The target is an arsenate reductase-like protein from Pseudomonadota.

Target sequence: MTAAEPVLYGISNCDTVRRARRELREAGVACRFHDFRKDGLDPDTLDRWLDAVGWEALLNRRGTTWRRLPADTRATVDASGARALMLAEPTLIKRPVIEHSGQVSVGWDETTATALGARR

Starting binder, a nanobody numbered sequentially along its chain: EVQLVESGGGLVQPGGSLRLSCAASGFLFIDYWMSWVRQAPGKGLEWIGRIEDDRDTEYNPSLKSLVTISRDNSKNTLYLQMNSLRAEDTATYYCARETELGGAMDYWGQGTTVTVSS

Structure prediction before any mutation:
Amino acid sequence: MTAAEPVLYGISNCDTVRRARRELREAGVACRFHDFRKDGLDPDTLDRWLDAVGWEALLNRRGTTWRRLPADTRATVDASGARALMLAEPTLIKRPVIEHSGQVSVGWDETTATALGARR
Amino acid sequence: EVQLVESGGGLVQPGGSLRLSCAASGFLFIDYWMSWVRQAPGKGLEWIGRIEDDRDTEYNPSLKSLVTISRDNSKNTLYLQMNSLRAEDTATYYCARETELGGAMDYWGQGTTVTVSS
Repeated sequence: MTAAEPVLYGISNCDTVRRARRELREAGVACRFHDFRKDGLDPDTLDRWLDAVGWEALLNRRGTTWRRLPADTRATVDASGARALMLAEPTLIKRPVIEHSGQVSVGWDETTATALGARR
Repeated sequence: EVQLVESGGGLVQPGGSLRLSCAASGFLFIDYWMSWVRQAPGKGLEWIGRIEDDRDTEYNPSLKSLVTISRDNSKNTLYLQMNSLRAEDTATYYCARETELGGAMDYWGQGTTVTVSS
């Protein structure tokens, strides 16, 4: 029996997502891809991620979407505020978010790549 | 040494059809969004459309009924099918690779010229 394949969430043209998908493909690891623009984001899915890694780990503070927010919004953001922002603008979520065997990871680093069998 | 080479341009009569090709090399073509752009004589660049890595397409609304973009990932080739051509479609046609920033192109072909003339 095979283990459930990982699911990657993001936008396919994002450099980090492209690198993750390329490395998994080169290692022969099948994965499913969920595109925020086409498939949307279910609140229950986001809540699973928030429970697993926390809102601070999930929130992308380095992009244009974040920088365009009002300064007082950025200064006072909390768990409920971050959740609302991410549902309204999924580009505020760090990419990729990866679900595999009940585990959630954010981004693409050596630890995540090794755990999924992609290797450097 | 990313290279994009367009071909298939030429003279075509009004109402005719033409398929342009773009041969890609020097990068992992299957992973990239690709665009077609044209420039009529004396005018600026006009974006025609995009095809994504999964073959979904998006078109300039003003050209949507006239064009179809496709890709053959096994041949690293991008295509532009144009139908019902008019004199105003006379232009140099370029293929280009999109960057992750969206709406920006980092590599361009040399272009192929289409002339629509009776």

All structures and binding outcomes below are computed, and none has been measured.

## Candidate 1: D53->A

Binder D53, in CDR2, hydrogen-bonds to target S12 and forms a salt bridge with target R21. The prediction flags D53->A as a possible affinity loss. No reliable pose is obtained, but alanine can make neither polar contact, which likely explains the result.

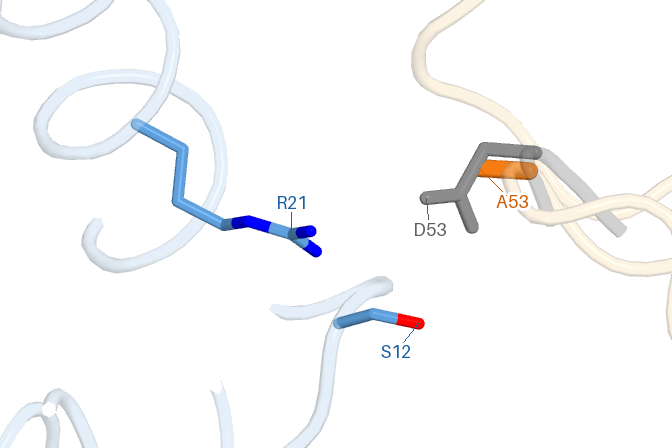
D53->A beside target S12 and R21, with the old side chain gray, the new one orange and target residues blue. Here and below, any dashes link polar atoms that lie close in one sampled model; the text goes by what most predictions agree on, which may be fewer bonds.

## Candidate 2: D54->W

The neighboring binder residue, D54, forms a salt bridge with target K38. With D54->W, the nanobody is predicted to be a likely poorer binder than the baseline. Its placement is uncertain, although a bulky, neutral ring is presumably a poor substitute for a carboxylate facing lysine.

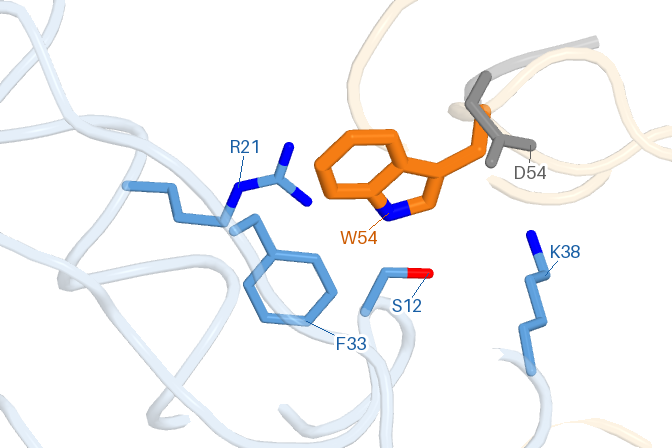
D54->W laid onto the baseline pose, with target S12, R21, F33 and K38.

## Candidate 3: D31->Q

In CDR1, binder D31 rests against target R18 and pairs with the charge of target R25. Predicted affinity for D31->Q is classed as compromised. The new contacts cannot be assigned with confidence. Glutamine is polar but uncharged, so the salt bridge is probably missed.

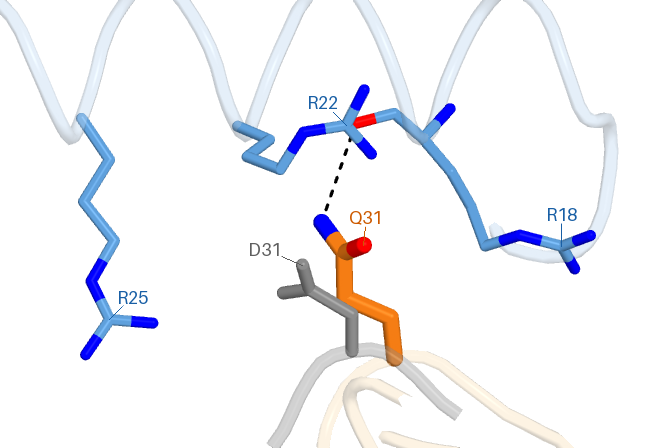
D31->Q with target R18, R22 and R25.

## Candidate 4: W33->S

Binder W33, also in CDR1, hydrogen-bonds to target S12 and lies against target N13 and R37. Set against the baseline, the computed affinity of W33->S comes out behind. The pose is unresolved, but serine seems too small to span these three residues.

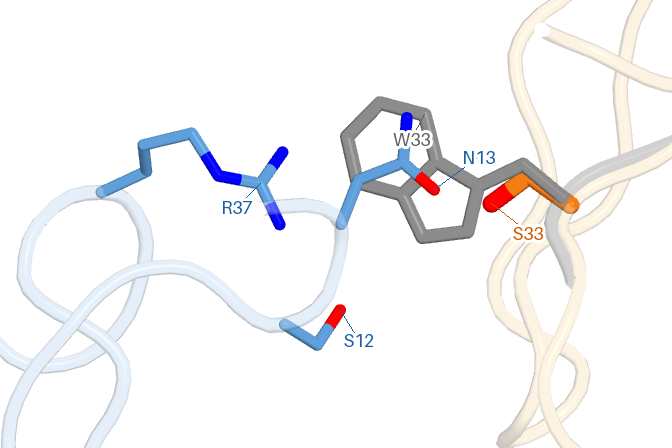
W33->S laid onto the baseline pose, with target S12, N13 and R37.

## Candidate 5: E100->W

Binder E100, in CDR3, contacts target C14 and D15 and hydrogen-bonds to the D15 backbone, close to that residue's negative charge. The modelled affinity of E100->W probably sinks below the baseline. No dependable pose emerges. Losing the hydrogen-bond acceptor and adding bulk may outweigh any relief from charge repulsion.

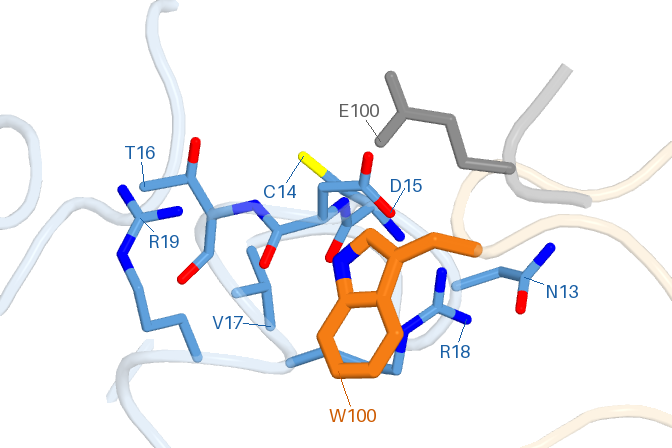
E100->W laid onto the baseline pose, with target residues N13 through R19.

## Candidate 6: D53->L

Leucine replaces the binder aspartate that links target S12 and R21. Under D53->L, predicted affinity moves downward, and the starting design remains the baseline. The binding geometry is uncertain. Since alanine and leucine both lose ground, the position appears to need the carboxylate's polar interactions more than volume.

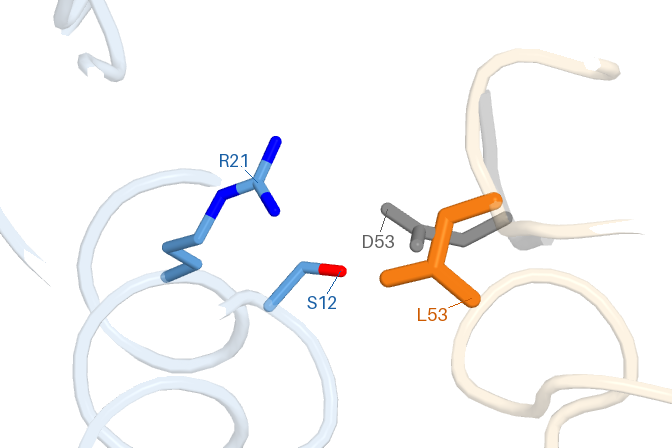
D53->L laid onto the baseline pose, with target S12 and R21.

## Candidate 7: Y32->W

Binder Y32, in CDR1, lies against target R18. The prediction flags Y32->W as a possible affinity gain, and this candidate becomes the baseline. W32 touches the same arginine and gains no new partner. Its larger aromatic ring may offer a better surface for the positively charged side chain.

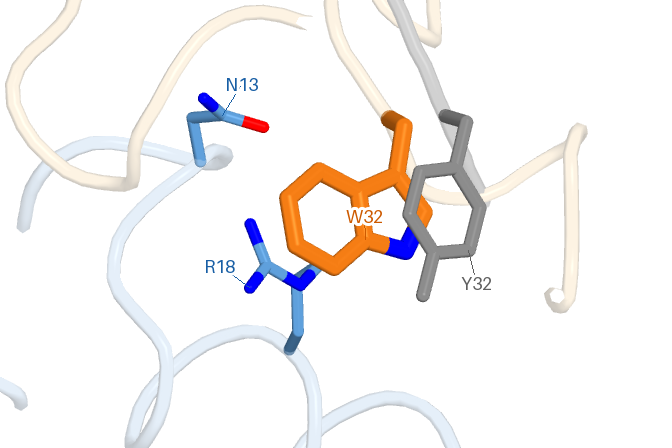
Y32->W with target N13 and R18.

## Candidate 8: L28->W

Binder L28, in CDR1, contacts R22 on a target helix. With L28->W, the nanobody is predicted to be a likely far better binder than the baseline, and the substitution is carried forward. W28 touches target R22 and also E26, while binder W33 loses a contact with target I11. A better fit against the helix is one possible explanation.

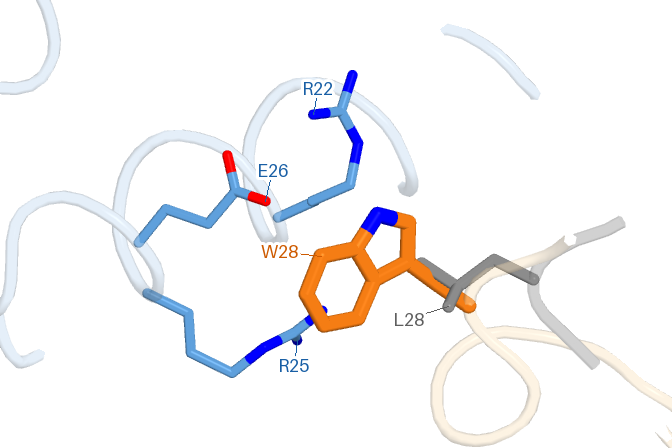
L28->W with target R22, R25 and E26.

## Candidate 9: W33->K

Lysine replaces the binder tryptophan that engages target S12, N13 and R37. Predicted affinity for W33->K is classed as severely compromised. The complex cannot be modelled reliably. Loss of the ring is a likely cause, perhaps aggravated by a positive charge near R37.

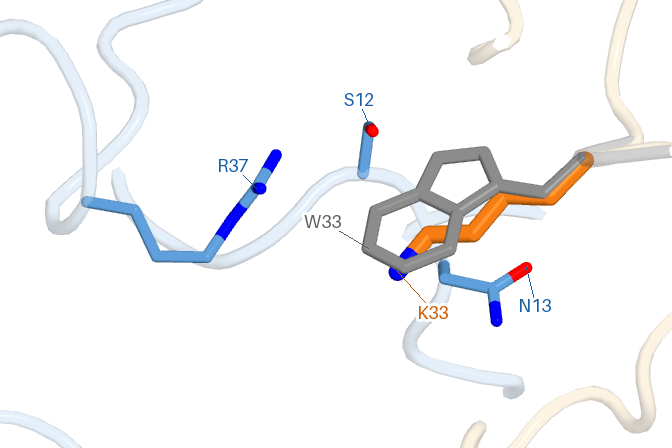
W33->K laid onto the baseline pose, with target S12, N13 and R37.

## Candidate 10: D31->S

Binder D31 touches target R18 and forms a salt bridge with target R25. Against the baseline, the computed affinity of D31->S comes out far behind. S31 keeps the R18 contact but loses the bridge, and binder W28 trades its contact with target E26 for one with R25. Together with the glutamine result, this suggests that the negative charge matters.

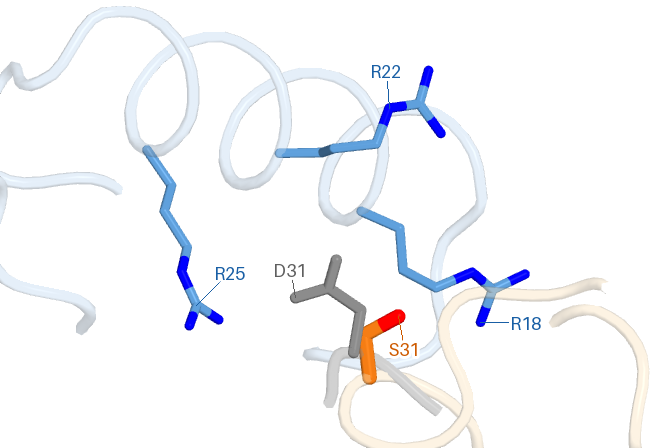
D31->S with target R18, R22 and R25.

## Candidate 11: W32->Y

Binder W32, which rests on target R18, reverts to tyrosine, now with W28 present. The modelled affinity of W32->Y probably falls below the baseline, so tryptophan stays. Y32 still contacts R18, consistent with the idea that the larger ring makes more of the same contact.

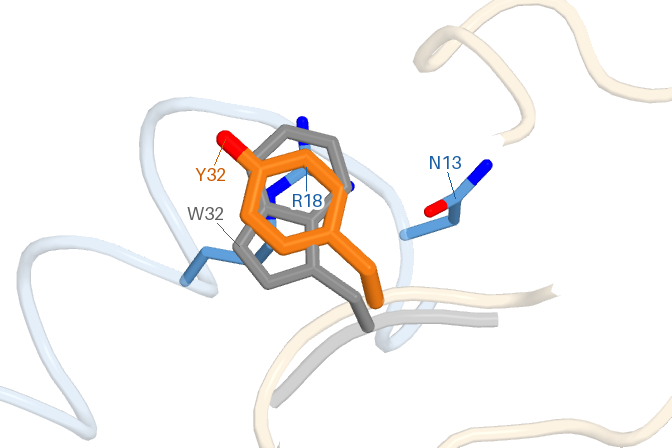
W32->Y with target N13 and R18.

## Candidate 12: E52->D

Binder E52, in CDR2, forms salt bridges with target R37 and K38 while lying near the like-charged target D35. Under E52->D, predicted affinity moves sharply downward. D52 is no longer close to D35 but bridges only to K38. The charge is unchanged, so the shorter side chain probably lacks the reach to engage both basic residues.

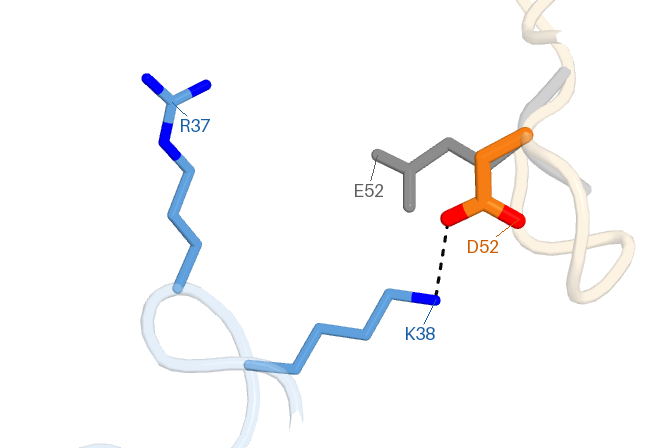
E52->D with target R37 and K38.

## Candidate 13: G102->P

Binder G102, in CDR3, only grazes target N13. The prediction flags G102->P as a possible affinity gain, and the substitution joins the baseline. P102 makes no persistent target contact, so contacts do not explain the result. Proline restricts the backbone and might steady the loop in a favorable shape.

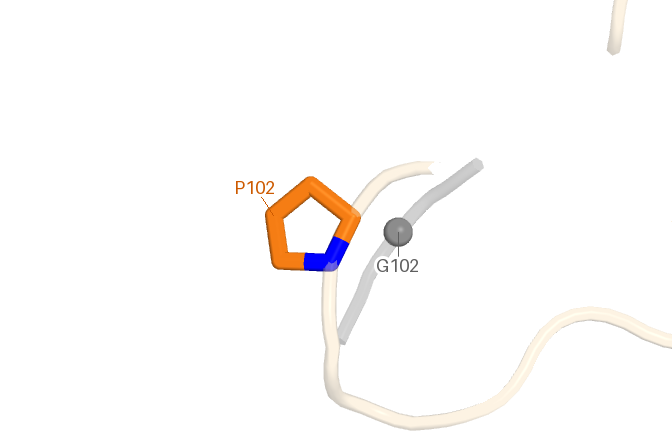
G102->P, with no target residue near enough to be drawn.

## Candidate 14: W28->E

In the current baseline, binder W28 contacts only target R22. With W28->E, predicted binding is likely on par with the baseline, which retains tryptophan. E28 still lies against R22 and comes near the like charge of target E26. A large ring thus appears dispensable here.

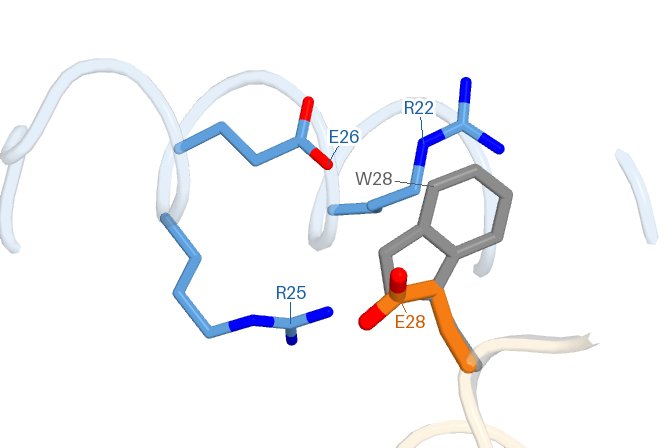
W28->E with target R22, R25 and E26.

## Candidate 15: W33->L

Leucine takes the place of binder W33, which hydrogen-bonds to target S12 and covers target N13 and R37. Predicted affinity for W33->L is classed as heavily compromised. L33 keeps only the N13 contact. Hydrophobicity alone seems insufficient, and all three replacements tried lack the indole's combination of a broad face and a hydrogen-bond donor.

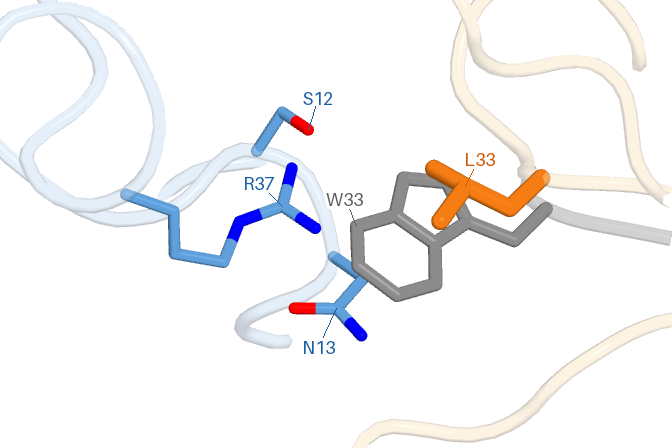
W33->L with target S12, N13 and R37.

## Candidate 16: I30->V

Binder I30, in CDR1, makes marginal contact with target R25. The computed affinity of I30->V comes out even with the baseline, and isoleucine is kept. V30 also just brushes R25, so the removed methyl group probably contributes little.

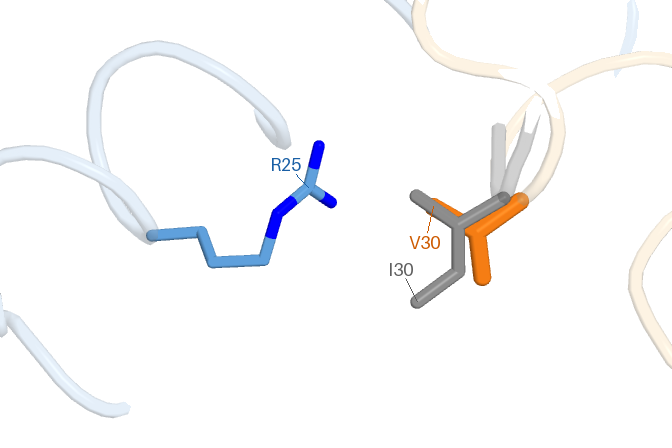
I30->V with target R25.

## Candidate 17: W28->P

Proline replaces binder W28 where it rests on target R22. The modelled affinity of W28->P probably stays level with the baseline, which is unchanged. P28 preserves the R22 contact. Leucine makes that contact too, so the contacts do not explain why tryptophan far outranks leucine yet ties with proline and glutamate. Only the latter comparisons include binder P102.

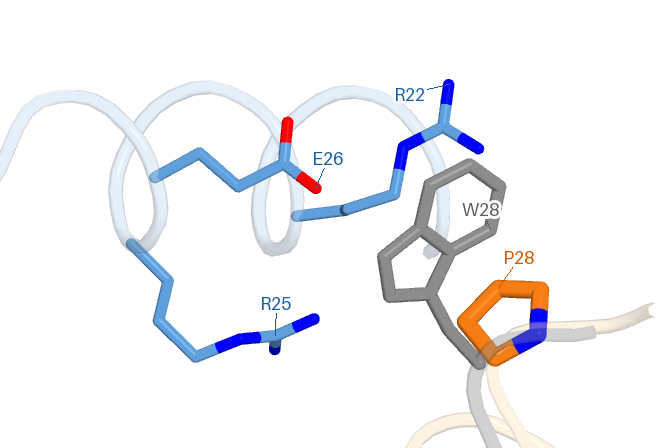
W28->P with target R22, R25 and E26.

## Candidate 18: W32->Q

Glutamine replaces the ring of binder W32 against target R18. Under W32->Q, predicted affinity moves downward, and the baseline stands. Q32 still touches R18, and binder D31 gains a backbone hydrogen bond to that arginine. This apparently does not make up for the lost aromatic surface.

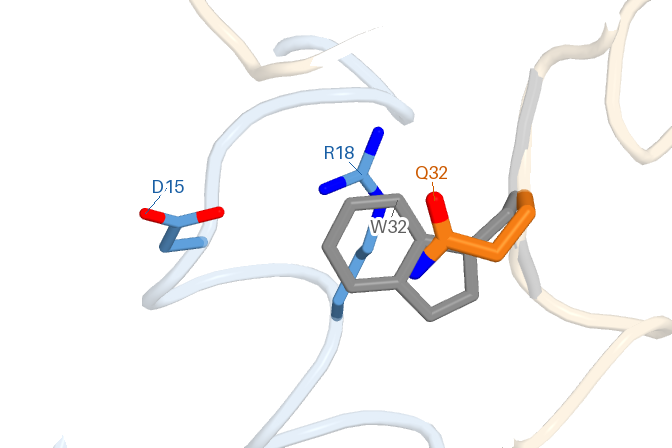
W32->Q with target D15 and R18.

## Final design and target preferences

The best design overall is candidate 13, which carries L28->W, Y32->W and G102->P. It is predicted to bind far better than the starting design, and its interface is modelled with confidence.

Final sequence: EVQLVESGGGLVQPGGSLRLSCAASGFWFIDWWMSWVRQAPGKGLEWIGRIEDDRDTEYNPSLKSLVTISRDNSKNTLYLQMNSLRAEDTATYYCARETELPGAMDYWGQGTTVTVSS

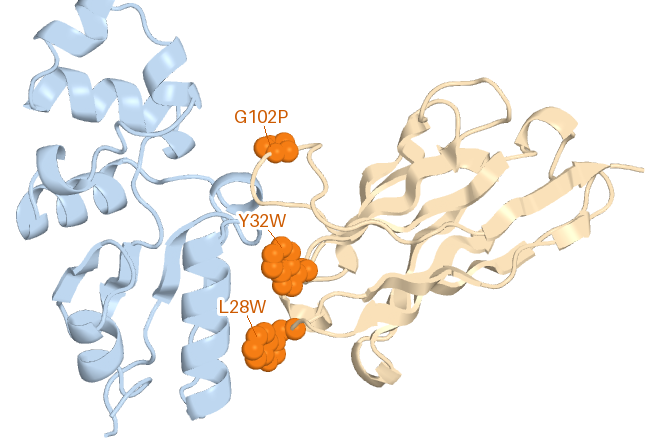
The whole final complex, with the target pale blue, the binder pale orange and side chains that differ from the start as orange spheres.

The target site is rich in basic residues, and the predictions favor a binder that meets them with well-placed acids: D31 for target R25, D53 for target R21 and S12, D54 for target K38, and E52, long enough to reach both target R37 and K38. They also favor binder E100 at the backbone of target D15. Binder D56 and T99 make further polar contacts, but neither is varied.

Tryptophan is favored at binder position 33, across target S12, N13 and R37, and at position 32, against target R18. Proline is preferred to glycine at binder position 102. Position 28 does better with tryptophan than leucine but also accepts glutamate or proline, and position 30 accepts isoleucine or valine. The predictions argue against neutralizing the tested interface acids, shortening E52, or replacing W32 or W33 with smaller side chains.